Substitutions in a minibinder against YceD

The target is YceD, the large ribosomal RNA subunit accumulation protein, from a gammaproteobacterium. Its site combines an exposed strand flanked by acidic side chains with a neighboring, largely hydrophobic surface.

Target sequence: MSQRLPARVDPRRLAREGRQLAGRLPLASMQRLGPYLHGTEGEVEVELAFGIDVVGITYVRGSARARVELVCQRCLEPMAAELEAQFALGVVASEREGEQLPETYEPLVAGDEPIQLAGVIEDELILAMPIIARHRLEECPASERASASVSGPEAGADSHPFAILKKLKTKH

The 68-residue starting binder: RRARRLFSRATRRRLQEMVEQLKEFFDDEDEEFRRLERMVEAGEFDDEFLEELLELMERVRERRRRAQ

Folding the sequences together gives this model.
Amino acid sequence: MSQRLPARVDPRRLAREGRQLAGRLPLASMQRLGPYLHGTEGEVEVELAFGIDVVGITYVRGSARARVELVCQRCLEPMAAELEAQFALGVVASEREGEQLPETYEPLVAGDEPIQLAGVIEDELILAMPIIARHRLEECPASERASASVSGPEAGADSHPFAILKKLKTKH
Amino acid sequence: RRARRLFSRATRRRLQEMVEQLKEFFDDEDEEFRRLERMVEAGEFDDEFLEELLELMERVRERRRRAQ
Repeated sequence: MSQRLPARVDPRRLAREGRQLAGRLPLASMQRLGPYLHGTEGEVEVELAFGIDVVGITYVRGSARARVELVCQRCLEPMAAELEAQFALGVVASEREGEQLPETYEPLVAGDEPIQLAGVIEDELILAMPIIARHRLEECPASERASASVSGPEAGADSHPFAILKKLKTKH
Repeated sequence: RRARRLFSRATRRRLQEMVEQLKEFFDDEDEEFRRLERMVEAGEFDDEFLEELLELMERVRERRRRAQ
């Protein structure tokens, strides 16, 4: 069930084999995302299913979850946040081929060489980042400003457009 | 060699909506925001798009922090 994730994968070979991978990646390996976190201790939980669908599209379907620390913008203290991504990627050789994918897939342009799995997962976590990070109202030390949650990009971090992008990837 | 994450038509539409909402937080002359805006509008995303997006998100958070 919990396996070590390989650092590099050949997504087309794994798809031909119908492989499933589950395991963890260190947050410290997320070099693009890490500078925007209040620390990189911890791990990303990853589940992946590689395959080829009925019309011949090579895919990577999966999820990634990570508990991260962000700085609450209301009280300026650290806060725990959960980044959660669910995705279905269509592996293609070019941007043009990606344009022909069904809407159920996001294009992943990859050549014949193995790809860095951490980079793929990091892309999905970046897309899951909230633009505004705040404690829940009842958990924030500055609770007397609970009514300060406003209609705007600064309010309700979990309802921000980026969080909606995560949900959009699972719609049909 | 690097796998490049692109976006479906539906996701591009959501990115355009996000960019419209982000305009409130950036000056008309902000070159970093305008570059991101051009990439989303053209639908032509380079390898740095996600990094630029992260940087802009951090700048929105910093601006909110200072505006109190």

The binder's N-terminal loop runs along target residues E106 to V109, while its third helix lies across Y36, I126, L127 and I131. All structures and outcomes here are computed, with each effect judged by comparing modelled interfaces. Substitutions are always in the binder, and each design is compared with the working design, the best so far.

Design 1 carries E24R and is predicted to bind far more weakly. Neither side chain at this first-helix position holds a steady contact with the target, so the contacts do not explain the loss.

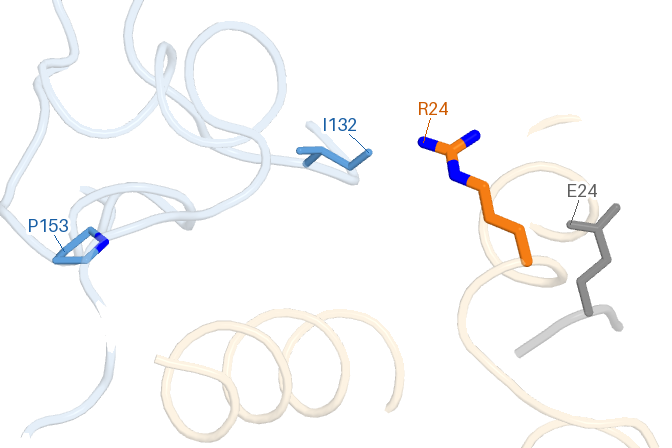
E24R near target I132 and P153, with the old side chain gray, the new one orange and target residues blue. Throughout, dashed lines are the polar contacts of just the one model drawn; some don't hold up in repeat predictions, and the text doesn't count them.

Design 2, E51D, leaves predicted affinity about the same. In the third helix, the glutamate only grazes target R32, while the shorter aspartate forms a salt bridge with it. Exposed charge pairs compete with water, which may be why this one brings no clear benefit.

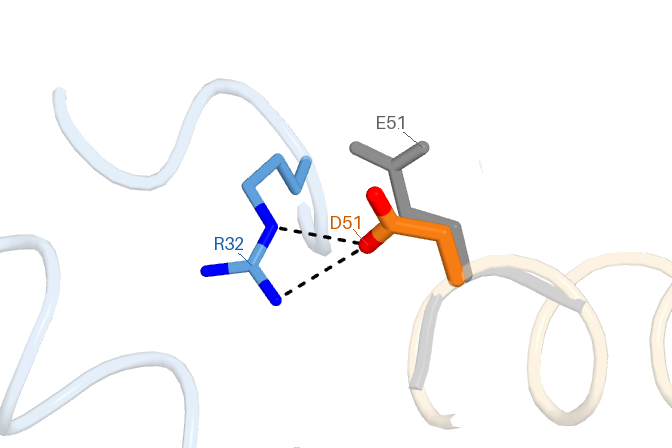
E51D beside target R32.

In design 3, Q21R is predicted to diminish binding greatly. Neither residue makes a lasting target contact from the first helix. Binder D47 now approaches the similarly charged target D123, but the link to the substitution is unclear.

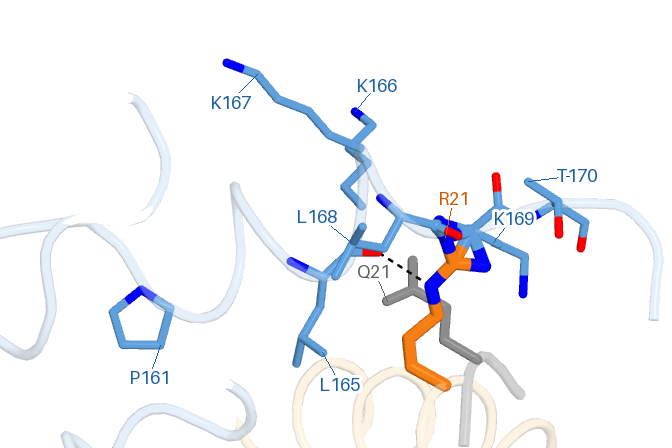
Q21R with target P161 and L165 to T170.

Design 4 makes L15F, and predicted affinity is much lower. The leucine, in the first helix, had no regular target partner. The phenylalanine reaches target L127, but binder L50 loses its packing on L127 and D123, and binder R5 its packing on D123. The ring appears to displace established contacts in making its own.

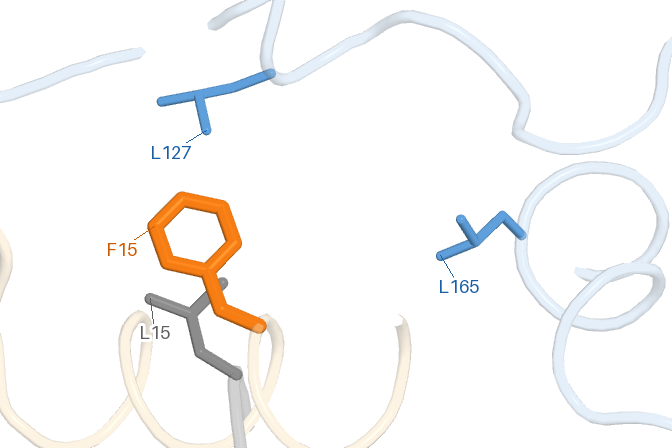
L15F with target L127 and L165.

Design 5 combines R4G, Q21E and F25Y and is predicted to bind far worse. Glycine gives up R4's salt bridge to target E95 and its backbone hydrogen bond to V109. Binder E21 and Y25 gain packing on target I131 and I132, but the pose shifts and binder A3 leaves target L108 and I115. A loosened loop is a plausible cause, though no substitution is tested alone.

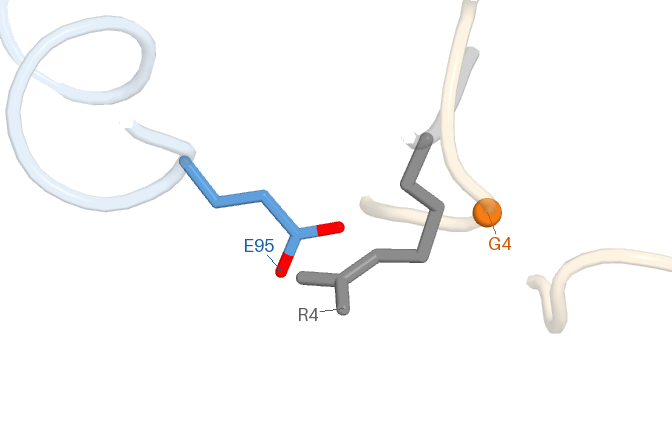
R4G near target E95, with the old binder laid onto the new pose.

With L22A, design 6 is predicted to bind more tightly. Both leucine and alanine only brush target I131 from the first helix. The gains lie in the third helix, where binder L56, R61 and R64 now rest against target I131, L76 and Q73, respectively. The smaller side chain may let the helices settle against the target. This becomes the working design.

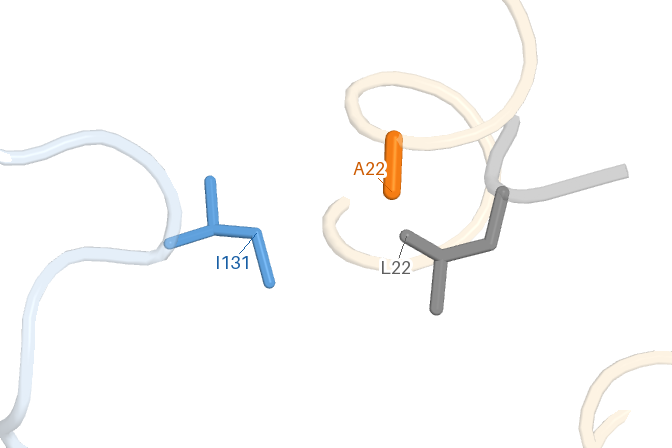
L22A beside target I131.

Design 7 introduces F26L, and predicted affinity is lower. This loop position has no stable target contact with either residue, yet the pose moves. Packing that the working design has between binder Q21, F25 and L54 and target I131, I132 and M129 disappears. The ring may support the binder's own shape.

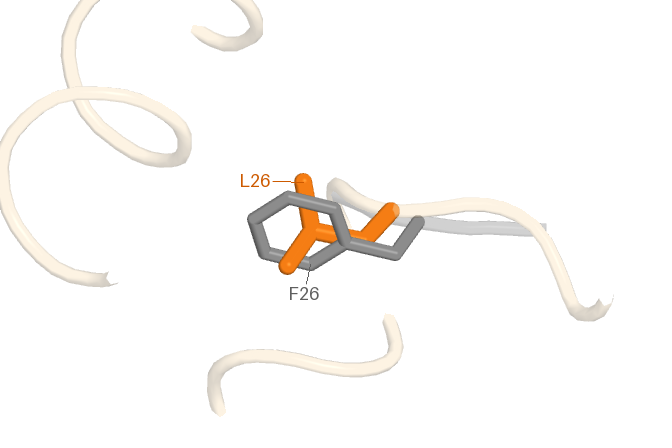
F26L, with the old binder laid onto the new pose and no target residue close enough to draw.

Design 8 joins E24R, M39R and R64I, with essentially no change in predicted binding. I64 keeps the packing on target Q73 and removes a positive charge near target R134, but R24 brings another close to it. R39, in the second helix, stays clear of the target. The effects may offset each other, or E24R may simply cost less in this background.

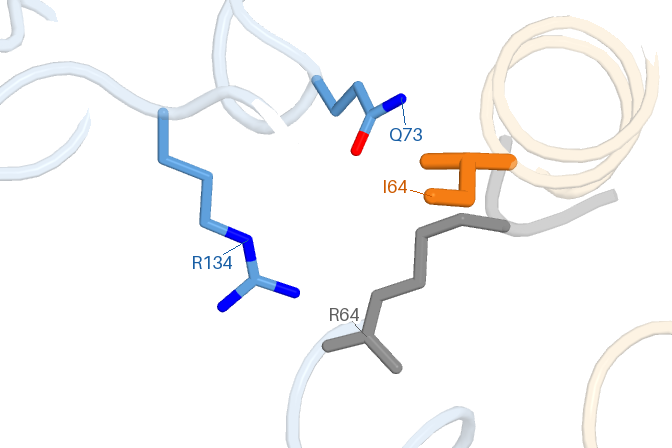
R64I with target Q73 and R134.

In design 9, R4H, F7R and R9K together are predicted to diminish binding sharply. H4 loses the salt bridge to target E95 and the backbone bond to V109, and K9 scarcely reaches target E103. R7 trades hydrophobic contact with target L127 for hydrogen bonds to the backbone of G98, L101 and P102. The pose shifts and binder A3 again comes away, suggesting that the new bonds cannot replace the loop's original arrangement.

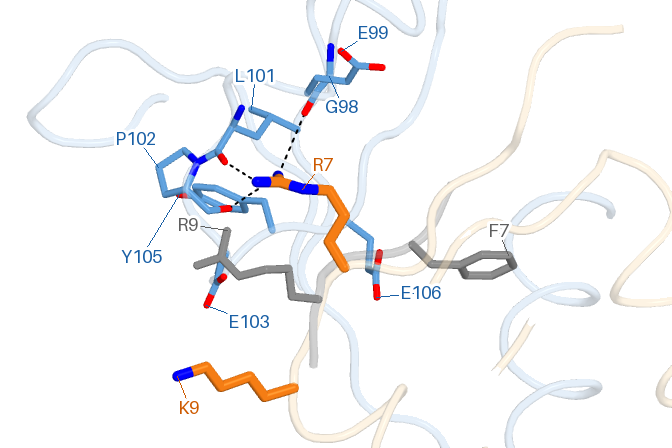
F7R and R9K with target G98, L101, P102, E103 and E106.

Design 10, S8E, is predicted to bind much more weakly. At the end of the N-terminal loop, serine hydrogen bonds to target E106 through both backbone and side chain. The variant cannot be placed with confidence, so its contacts are unknown, but a longer, negative side chain would probably be repelled by E106.

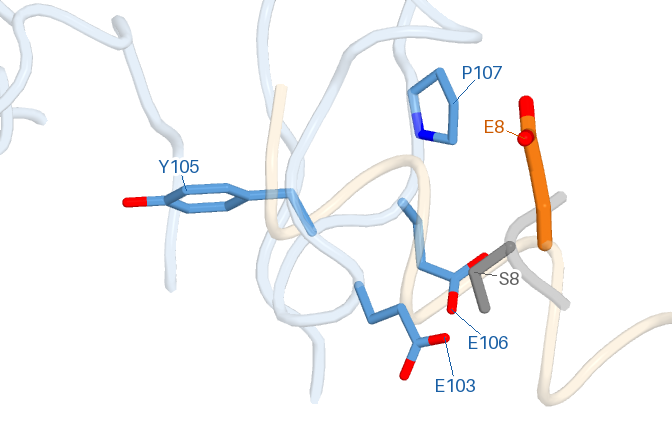
S8E near target E103, Y105, E106 and P107, with the variant laid onto the earlier design's pose.

Design 11 brings together M57R, R61F and R64I in the third helix and is predicted to bind better. R57 preserves methionine's packing on target M129 and I131 and adds a hydrogen bond to the backbone of P130, a job suited to arginine's long stem and polar tip. F61 covers target V71, Q73 and L76 as arginine did, but without a charge, and I64 removes the likely repulsion from target R134. Their individual shares are unknown, and all three join L22A in the working design.

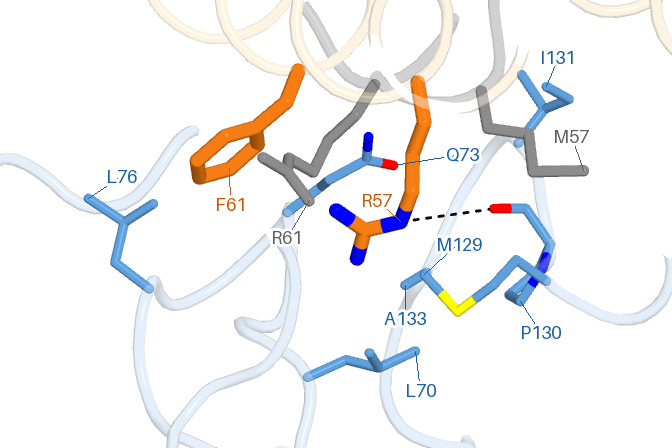
M57R and R61F with target Q73, L76, M129, P130 and I131.

Design 12 carries R57M, F61R and R65A, and predicted affinity is far lower. M57 lacks the bond to target P130. R61 takes it over but abandons target V71, Q73 and L76, while A65 retains little of arginine's contact with L76. The pose changes, and binder R4 loses its salt bridge to target E95. Uncovering the L76 patch may contribute, though the two reversions cannot be separated from R65A.

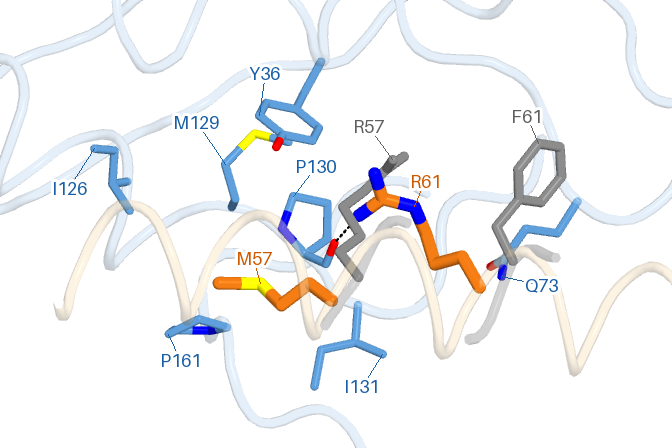
R57M and F61R with target Y36, Q73, M129, P130, I131 and P161.

With S8N, R9Y and L56I, design 13 is predicted to bind far worse. N8 keeps the backbone bond to target E106 but not the side-chain bond. Y9 loses all hold on target E103, and the β-branched I56 no longer packs on target I131. Both the acidic and hydrophobic regions lose contacts, and either could be responsible.

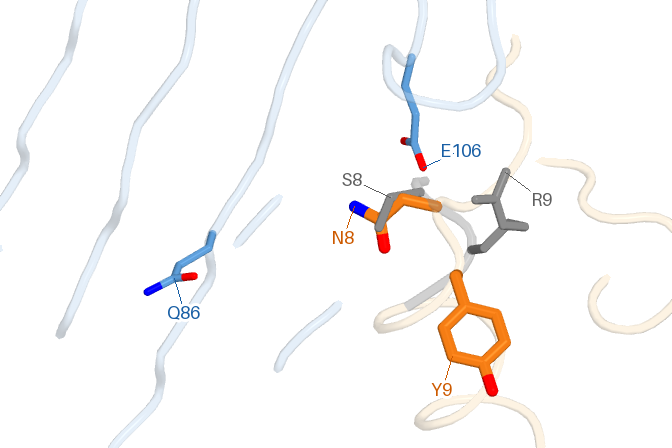
S8N and R9Y with target Q86 and E106, the old binder laid onto the new pose.

Design 14 combines F7Y, R9A and Q68N, and predicted binding holds about steady. Y7 keeps an aromatic ring on target L127, while the terminal N68 loses only a glancing contact with target K171. A9 forfeits the salt bridge and backbone bond to target E103, which suggests that they are dispensable.

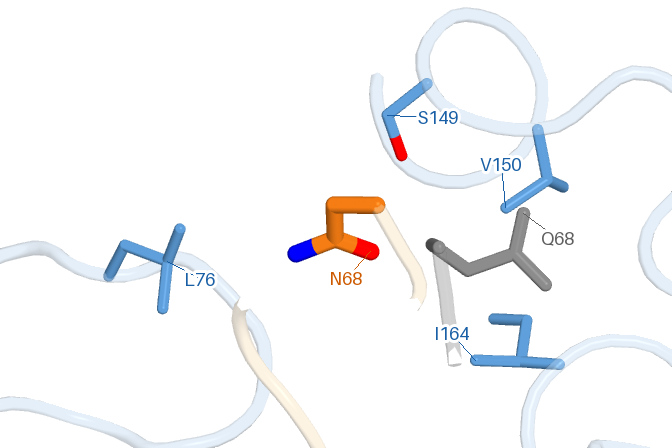
Q68N with target L76, S149, V150 and I164, the old binder laid onto the new pose.

In design 15, S8G, E52L and F61Q leave predicted affinity roughly unchanged. G8 retains only the backbone bond to target E106, and position 52 remains out of contact. Q61 touches target Q73 but not V71 or L76. New contacts from binder T11 and R14 to target L127 may compensate, but neither the serine hydroxyl nor the phenyl ring seems essential.

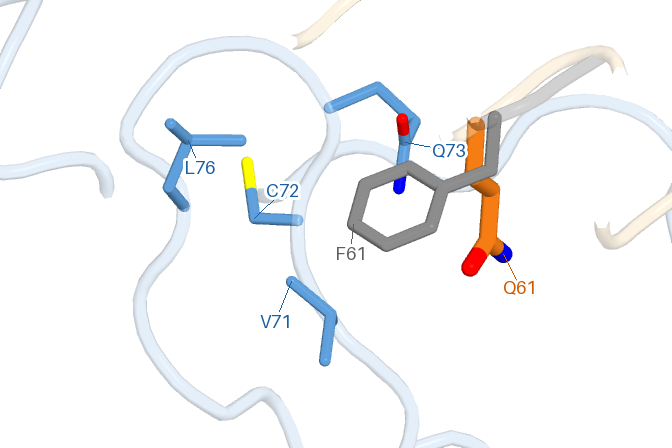
F61Q with target V71, C72, Q73 and L76.

Design 16 makes R9K alone and is predicted to bind about as well as the working design. At the start of the first helix, lysine keeps the packing and backbone bond to target E103 without the salt bridge. This points to the substitutions at positions 4 and 7 as the likelier causes in design 9.

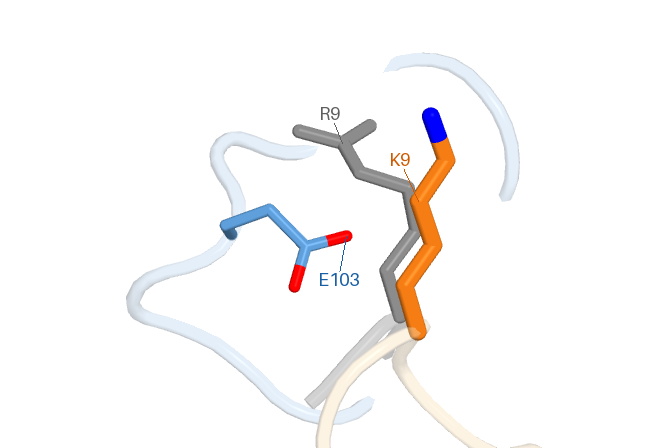
R9K beside target E103.

In design 17, T11R is predicted to diminish binding. Threonine, in the first helix, hydrogen bonds to target E106. Arginine packs on E106 and L127 and forms salt bridges with E106 and E124, but binder R5 already pairs with those glutamates. R5 loses packing on target E106 and D123, and binder A3 on target L108, so the added arginine probably crowds the loop.

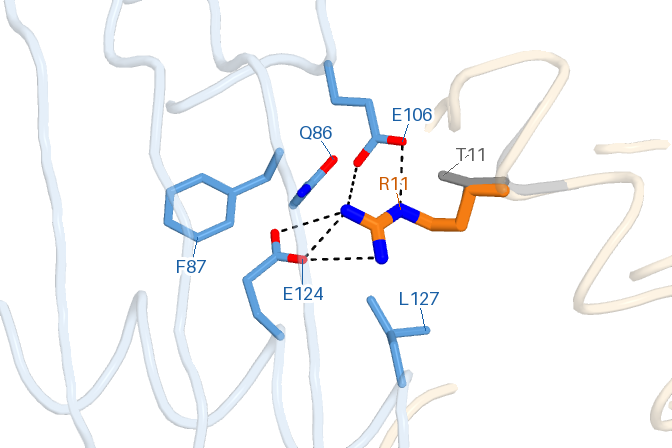
T11R with target E106, E124 and L127, the old binder laid onto the new pose.

The best overall is design 11, carrying L22A, M57R, R61F and R64I. It has a confidently modelled interface and is predicted to bind far more tightly than the starting binder.

Final sequence: RRARRLFSRATRRRLQEMVEQAKEFFDDEDEEFRRLERMVEAGEFDDEFLEELLELRERVFERIRRAQ

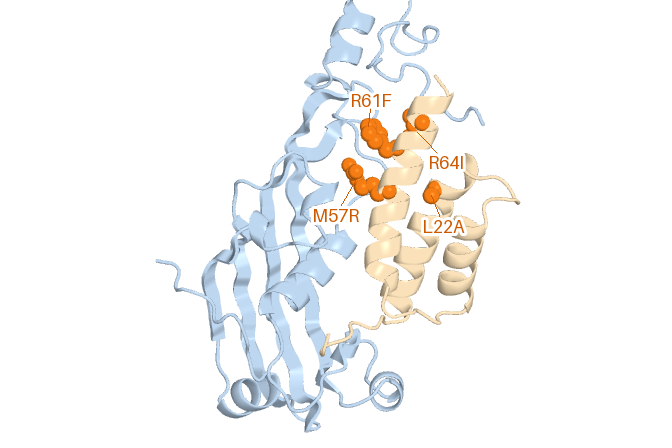
The final complex, with the target pale blue, the binder pale orange and side chains that differ from the start as orange spheres.

For this target, the predictions favor an N-terminal loop whose backbone pairs with target P107 and V109. Binder R4 and R5 supply positive charges for target E95, E106 and E124, and an aromatic residue at 7 covers target L127. Small residues suit positions 8 and 11, whereas 9 accepts arginine, lysine or alanine.

In the third helix, the predictions favor leucines at 50, 54 and 56 against the target surface from I126 to I131, and the combination of arginine at 57 with uncharged residues at 61 and 64. Binder R65 is worth keeping on target L76, as are alanine at 22 and phenylalanine at 26, which probably act indirectly. They disfavor an acid at 8, extra bulk at 11 or 15, arginine at 21, and new contacts gained by dislodging the loop or the third helix.